The target was the PTS system lactose-specific EIIA component from bacteria: MESIEKAAFQIISSAGDALSMMFEALKLSRNGNFDDAEELIKKSDSLLLEAHKAQTTLIIEESQGNKSEYSILMVHAQDHIMNAMLAKPLISELINLYRMIYQK

The starting binder was a nanobody, numbered sequentially along its chain: QLQLVESGGGLVQAGGSMRLSCAASGSLALRNMGWHRQAPGKQRELVAAIRRGLTLYDDSVKGRFTISRDNTKNTVYLQMNSLKVEDTAVYYCARFSASSIFNAAYWGQGTQVTVSS

Modelled complex:
């Protein structure tokens, strides 16, 4: 049971930081700093992986018959990972657009 | 180099209160900070963690301990109320890595808290 609160904290921390790095990478790309942007995207990918690992732990526990209590905290944690998952492909396409603009 | 310096420990009677402080040499904004403790002969354990107002507490201290921070002073606090003899430990301030709240990236040197009956 303490693992649920720890997992929620991990998801919020990792996904939130990943999202922040994605937006900073987009800002770098807008200014033409694509190498720095790529480095931030790689770091954000690592953080999103950690968020997924924490979420996977909860899914495995539920599939083994251990039911997790729904809570506002866990809903909030899920919102963070969903926001980062949506932002990743969107920001990737925007960075590609900036690359095309700078290369023309 | 981030450095963490704990203060505020000492001797207190059971039922009493004490506030620990952790001064950091860098910004604490949007950082994963926390407190661990290590009792004699025991493993170091997480006591409390904080990120952007979100807090996490070990079950043994819920309702008695409160973690907080003051970003203008780069300081994290642990308010400890209703102290018990079993709270006796060295308390360490930690900054966790963003990838894991279970692995501290930086530790302080620790401050002794002794609760007498």
């Amino acid at each position: 049971m303490e693992s649920i609160e720890k997992a929620a904290f991990q998801i919020i921390s990792s996904a939130g930081d990943a999202l922040s790095m994605m937006f900073e990478a987009l800002k770098l790309s807008r200014n033409g700093n694509f190498d720095d942007a790529e480095e931030l995207i790689k770091k954000s990918d690592s953080l999103l992986l950690e968020a997924h690992k924490a979420q996977t732990t909860l899914i495995i526990e539920e599939s083994q018959g251990n039911k997790s209590e729904y809570s506002i905290l866990m809903v909030h944690a899920q919102d963070h990972i969903m926001n980062a998952m949506l932002a990743k492909p969107l920001i990737s396409e925007l960075i590609n657009l900036y690359r095309m603009i700078y290369q023309k | 180099q981030l450095q963490l310096v704990e203060s505020g420990g000492g001797l207190v009677q059971a039922g009493g209160s004490m506030r620990l402080s952790c001064a950091a040499s860098g910004s604490l904004a949007l950082r994963n900070m926390g407190w661990h403790r290590q009792a004699p002969g025991k493993q170091r354990e997480l006591v409390a963690a904080i990120r952007r107002g979100l807090t996490l507490y070990d079950d043994s201290v819920k309702g008695r301990f409160t973690i907080s921070r003051d970003n203008t002073k780069n300081t994290v606090y642990l308010q400890m109320n209703s102290l018990k003899v079993e709270d006796t430990a060295v308390y360490y301030c930690a900054r966790f890595s963003a990838s894991s709240i279970f692995n501290a990236a930086y530790w302080g040197q620790g401050t002794q808290v002794t609760v007498s009956s």

All structures and binding effects described here were computed rather than measured, and may be mistaken.

The first step made the changes A98Y, S100L and I101L together in the binder's CDR3, written A98→Y/S100→L/I101→L. A98 had hydrogen-bonded through its backbone to target S14 and lain against D17 and L47, S100 had grazed target Q10, and I101 had rested on target K6 and F9. The variant ranked lower than the start. It could not be placed reliably on the target, so no contacts explained the result.

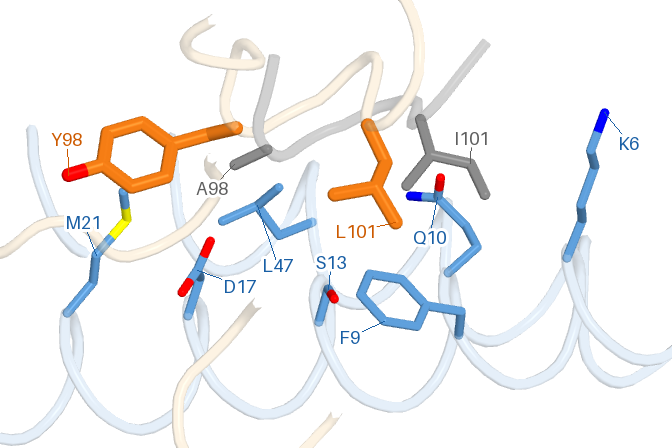
A98→Y and I101→L near target K6, F9, D17 and L47, with old side chains gray, new ones orange and target residues blue. Only one of the repeated predictions is pictured each time, with dashes for its possible hydrogen bonds; the text goes by what most predictions agree on, which may be fewer bonds.

Next came Y57→R/S99→L/I101→S. Y57 had made no lasting contact, S99 had met target E50 and bonded through its backbone to Q10, and I101 had covered target K6 and F9. The calculation disfavored this set. No dependable binding geometry emerged, leaving the cause open.

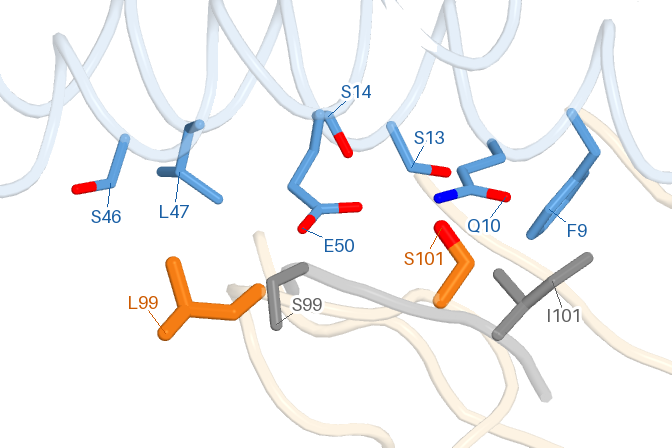
S99→L and I101→S beside target F9, Q10 and E50.

I50→Q/S100→N altered two residues that had only brushed the target, at F9 and Q10 respectively. The pair was predicted to impair binding. The modelled complex was too uncertain to show why.

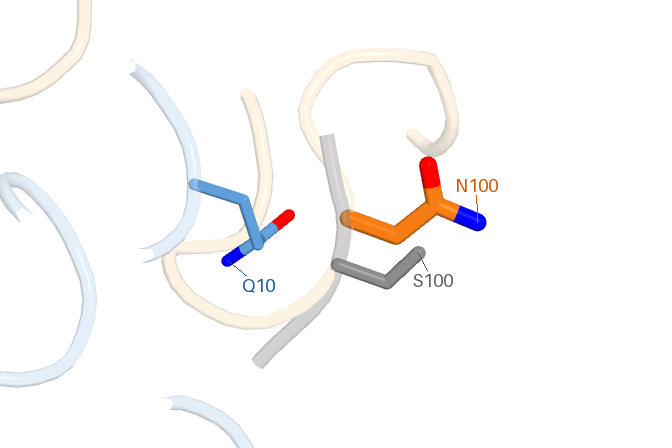
S100→N next to target Q10.

In L56→F/F102→H, the outgoing leucine had lain across target E5, K6 and F9, and the outgoing phenylalanine against K6. This design ranked lower, again without a trustworthy placement to interpret, and the start remained the best design so far.

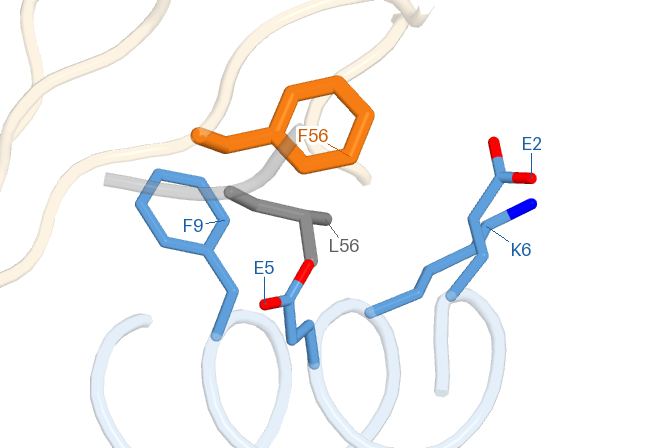
L56→F among target E2, E5, K6 and F9.

The following step was R51→Y/A98→S. In CDR2, R51 had touched target F9 and S13 and formed a salt bridge with D17, while A98 had engaged target S14, D17 and L47. The pair was predicted to improve binding and was carried forward. Y51 spread over target F9, I12, S13 and G16 and hydrogen-bonded to the D17 backbone, and S98 rested on target L47. Glycine leaves an exposed patch on a helix, so a flat ring may have suited the surface around G16, although neither change was tested alone.

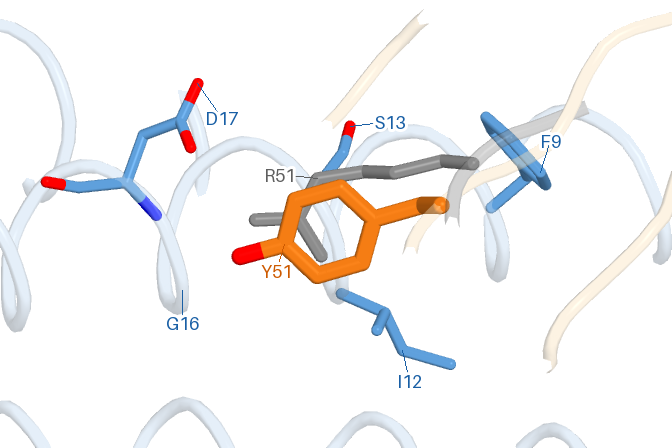
R51→Y against target F9, I12, S13, G16 and D17.

Y51→N/L54→I replaced that tyrosine along with a leucine that had contacted target F9, I12 and L73. It was predicted to be tolerated, ranking about level with the best design so far, and was not adopted. N51 touched target F9 and hydrogen-bonded to S13, while I54 kept target F9 and I12. Binder R52 gained a salt bridge to target D17 and a bond to the G16 backbone, perhaps compensating for the missing ring.

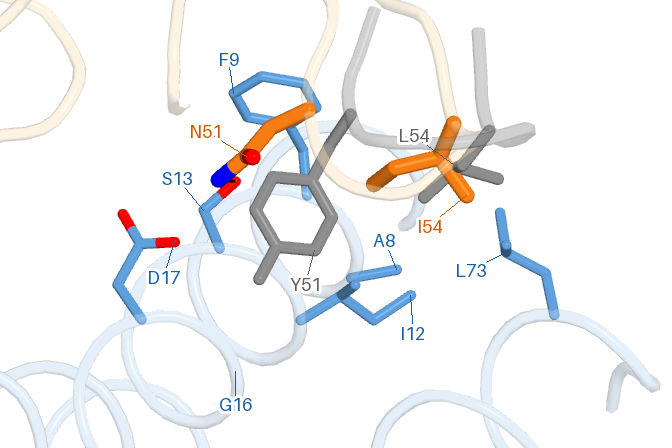
Y51→N and L54→I with target F9, I12, S13, D17 and L73.

In R95→G/S98→G/I101→F, R95 had lacked a steady partner, S98 had leaned on target L47, and I101 had touched target F9 and made a backbone hydrogen bond to Q10. Predicted binding was essentially unchanged, and the changes were set aside. G95 stayed out of contact, G98 only skimmed target L47, and F101 kept target F9 without the Q10 bond. Position 101 apparently had room for a plain aromatic ring in this setting.

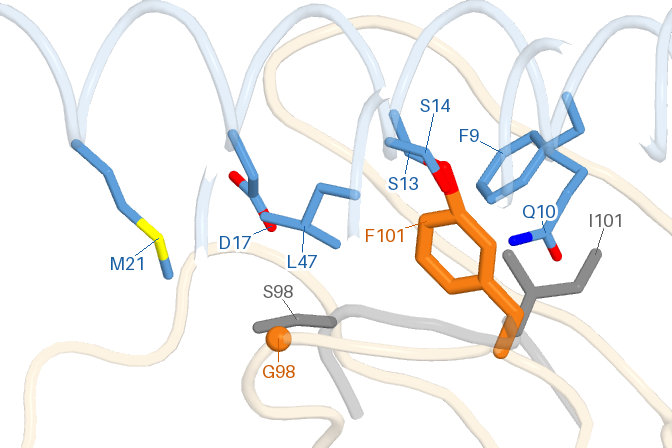
I101→F and S98→G near target F9, Q10 and L47.

S99→A/S100→N/F102→D also reworked CDR3. S99 had contacted target Q10 and E50, S100 had grazed Q10, and F102 had lain against target K6. The calculation favored the result, which became the best design so far. D102 formed a salt bridge with target K6, A99 kept target E50 and moved its backbone bond to S14, and N100 remained peripheral. Giving the lysine an opposite charge was a plausible source of the gain, though the other changes may have contributed.

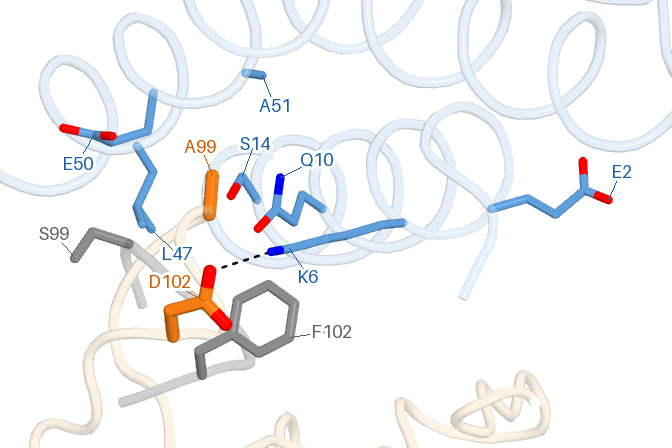
S99→A and F102→D with target K6, Q10, S14 and E50.

L30→S/F96→L changed a residue in CDR1 and another in CDR3, neither in steady contact with the target. The design ranked higher, and both changes were kept. S30 only just reached target D17, and L96 had no regular partner. Elsewhere, binder N32 gained contact with target F9 and the S98 backbone bonded to target Q10, while some other contacts disappeared. The benefit may have been indirect, arising from how the loops settled.

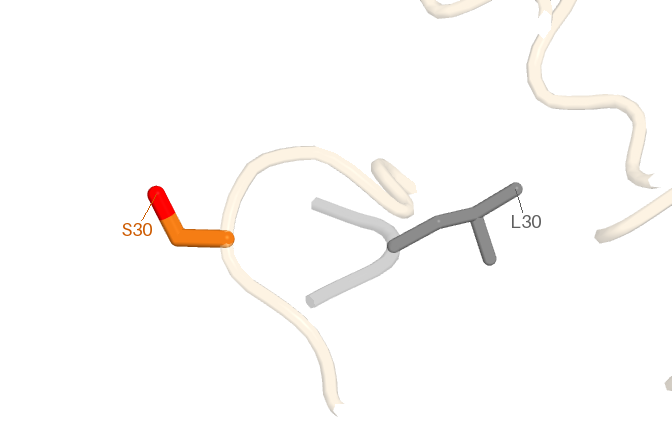
L30→S, with the old binder overlaid on the new pose and no target residue near enough to draw.

Then came I50→M/Y57→F/I101→W. I50 had brushed target F9, Y57 had made no stable contact, and I101 had rested on target K6 and F9 with a backbone bond to Q10. These changes were predicted to be severely damaging. M50 and F57 added no contacts. W101 touched target K6, F9 and Q10, but neither its backbone nor that of binder S98 still bonded to Q10. The bulky indole may have displaced the loop.

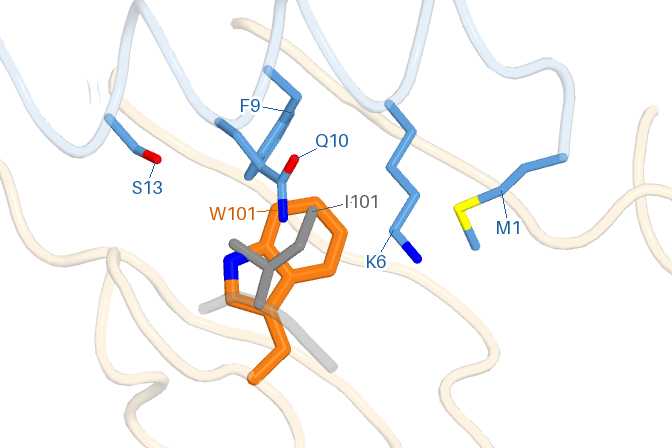
I101→W beside target K6, F9, Q10 and S13.

N32→F/Y51→D/R52→Q replaced residues that had hydrogen-bonded to target S13, D17 and S20 respectively. N32 had also touched target F9, and Y51 had covered F9, I12, S13 and G16. The variant ranked far lower. F32 lay on target F9 and S13, D51 retained only those same partners, and Q52 scarcely reached target H80. Since asparagine had been tolerated at 51, the trouble may have been a negative charge near target D17, with binder R52 no longer available to compensate.

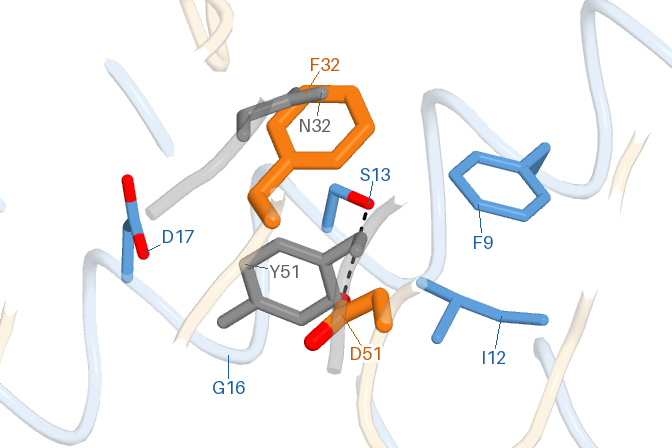
Y51→D and N32→F facing target F9, I12, S13, G16 and D17.

The next step was L54→P/Y57→R/S98→T. L54 had covered target F9 and I12, Y57 had lacked a partner, and S98 had hydrogen-bonded to target Q10, S14 and D17 and touched L47. The calculation strongly disfavored it. P54 kept only target I12, R57 grazed target M1, and T98 lost the bond to target S14 and the L47 contact. Proline restricts the backbone and may have drawn CDR2 away from F9, though threonine's extra methyl group could also have mattered.

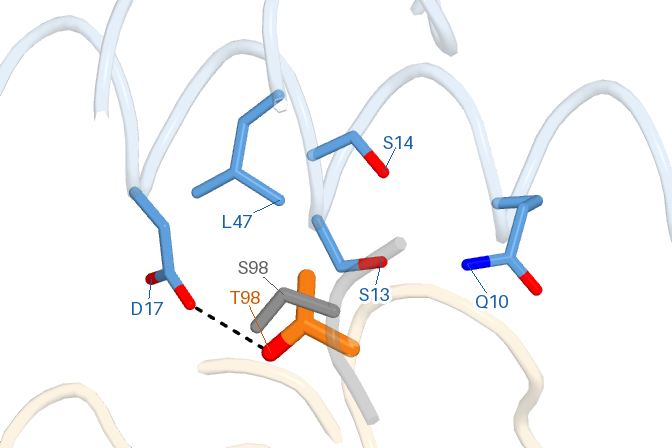
S98→T among target Q10, S13, S14, D17 and L47.

In D58→E/A99→I/D102→E, D58 had made no lasting contact, A99 had by now only skimmed target Q10, S14, L47 and E50, and D102 had paired with target K6. The set was predicted to impair binding. E58 brushed target M1, I99 engaged target Q10 and E50, and E102 preserved the salt bridge. These local contacts did not explain the decline, although binder Y51 lost its hydrogen bonds to target D17.

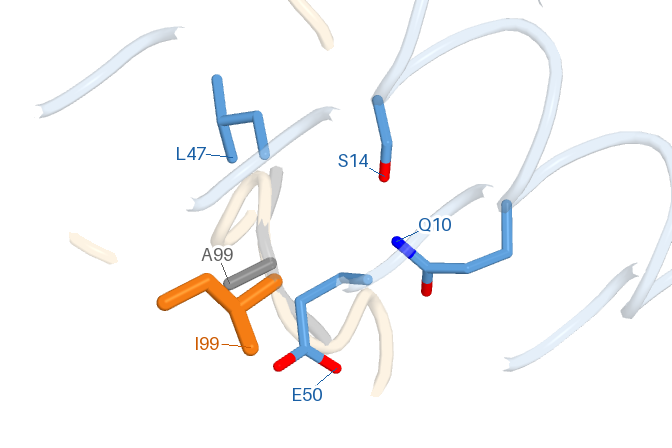
A99→I near target Q10, S14, L47 and E50.

L56→Q/D58→Y exchanged the leucine lying across target E5, K6 and F9, together with the unengaged aspartate. This design ranked far below the best design so far. Q56 held on to target E5 and F9 but lost K6, and Y58 found no steady partner. A polar amide was probably a poor substitute for leucine against an aromatic ring and the hydrocarbon stem of a lysine.

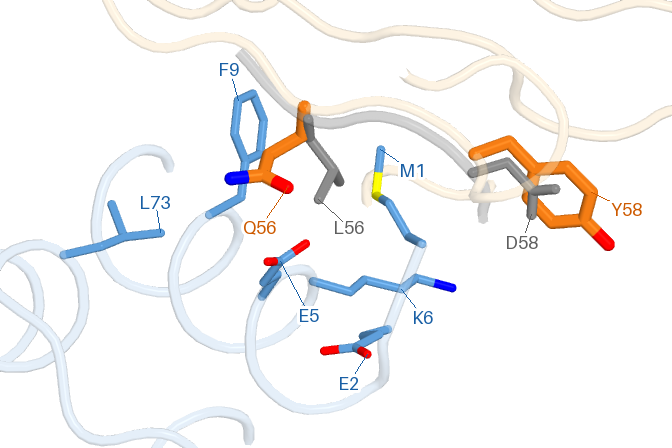
L56→Q and D58→Y with target M1, E5, K6 and F9.

A49→F/Y51→H involved two neighbors of target F9, with Y51 also extending to target I12, S13, G16 and D17. It was predicted to impair binding greatly. F49 touched target M1 and F9, but H51 kept only target I12. Binder N32 also lost target F9, and binder L54 lost target I12. A large ring in place of alanine may have crowded the surrounding side chains off the helix.

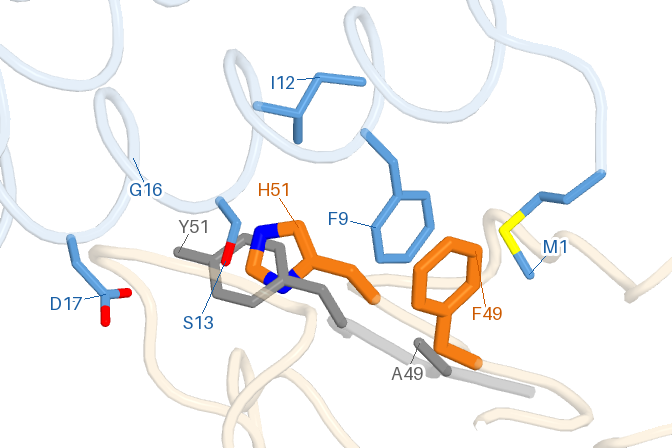
Y51→H and A49→F around target M1, F9, I12 and D17.

A99→Y/N100→T/I101→Y returned to CDR3, where A99 and N100 had made only glancing contacts and I101 had engaged target K6, F9 and Q10. The combination was heavily disfavored by the calculation. Y99 reached target S46 and L47, T100 stayed marginal, and Y101 kept the isoleucine's partners, but binder D102 lost its salt bridge to target K6. Accommodating both tyrosines may have shifted the loop at the expense of that charge pair.

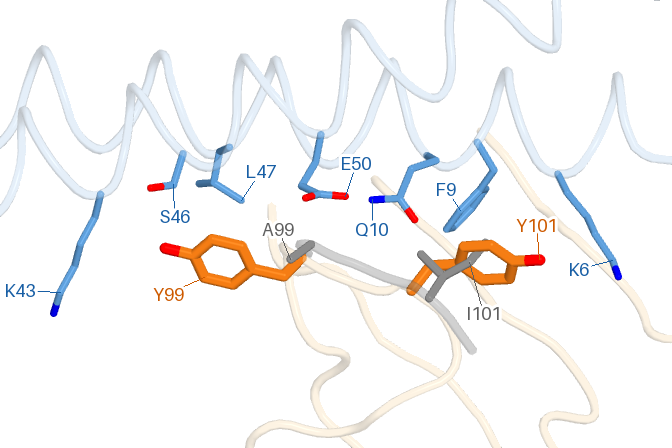
I101→Y and A99→Y beside target K6, F9, Q10, S46 and L47.

In N32→V/G53→D/I101→V, N32 had touched target F9 and hydrogen-bonded to S13, G53 had no steady contact, and I101 had met target K6, F9 and Q10. The changes were predicted to be advantageous and were all retained. V32 kept target F9, D53 stayed unengaged, and V101 fitted against target K6, F9 and Q10 with its backbone bond intact. Binder S98 gained a backbone bond to target S13 and a backbone-to-backbone bond with S14, although binder Y51 lost its bonds to target D17. The compact valines may have let CDR3 sit closer to the helix.

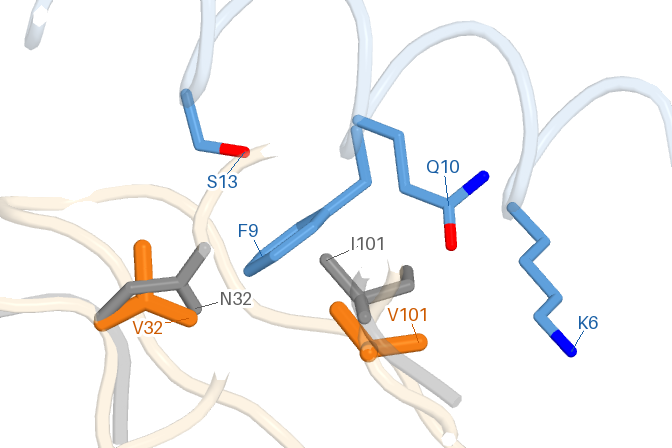
I101→V and N32→V against target K6, F9, Q10 and S13.

Y51→R/V101→Y/D102→Y followed. Y51 had covered target F9, I12 and S13, V101 had contacted target K6, F9 and Q10, and D102 had paired with K6. The design ranked much lower. R51 formed a salt bridge with target D17 but left F9 and I12, Y101 lacked the backbone bond to target Q10, and Y102 hardly reached target K6. The new charge pair seemingly could not make up for the lost one and the reduced nonpolar contact.

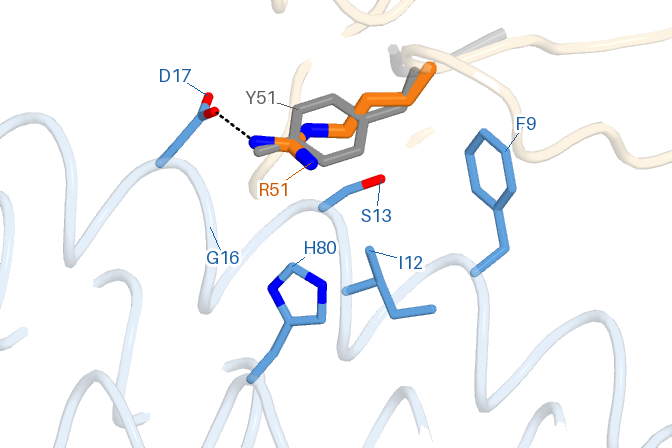
Y51→R near target F9, I12, S13, G16 and D17.

T55→L/D102→Y replaced a threonine at the fringe of target F9 and the aspartate paired with target K6. It was predicted to be damaging. L55 remained at the fringe, while Y102 lay against K6 without a salt bridge. This supported the inference that the lysine was better served by an acid than by a ring, though an effect of L55 could not be excluded.

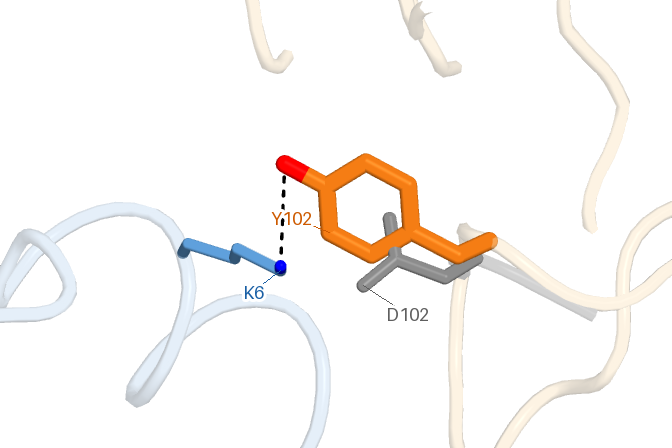
D102→Y next to target K6.

The best design overall carried L30→S/N32→V/R51→Y/G53→D/F96→L/A98→S/S99→A/S100→N/I101→V/F102→D. It ranked far higher than the start, and its interface was predicted with moderate confidence.

Its sequence was: QLQLVESGGGLVQAGGSMRLSCAASGSLASRVMGWHRQAPGKQRELVAAIYRDLTLYDDSVKGRFTISRDNTKNTVYLQMNSLKVEDTAVYYCARLSSANVDNAAYWGQGTQVTVSS

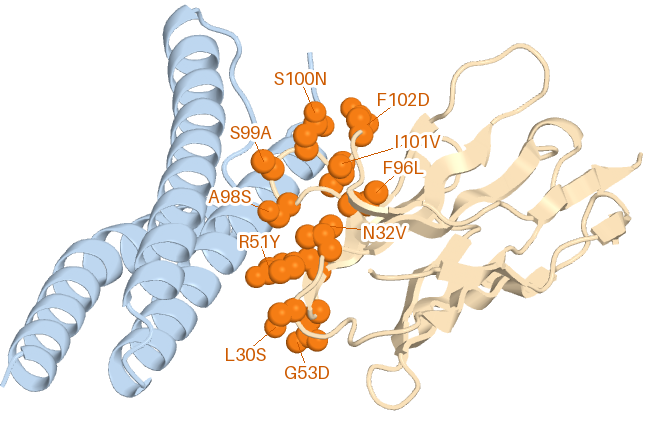
The whole final complex, with the target pale blue, the binder pale orange and side chains that differ from the start as orange spheres.

Against this target, the predictions favored a largely nonpolar surround for the helical residues F9 and I12. The binder supplied it with a small alanine at 49, leucines at 54 and 56, compact valines at 32 and 101, and tyrosine at 51, where asparagine was also tolerated when R52 engaged target D17. Around this core they favored small residues at binder 98 and 99, with S98 hydrogen-bonding to target S13, S14 and D17. They also favored complementary charges, with binder D102 facing target K6, while the unchanged framework K62 paired with target E5.

Disfavored designs included those with a bulky ring at binder 49 or 99, tryptophan or tyrosine at 101, aspartate or histidine at 51, proline at 54, glutamine or phenylalanine at 56, or tyrosine in place of the acid at 102. Because every step combined changes, each of these single-position preferences remained an inference.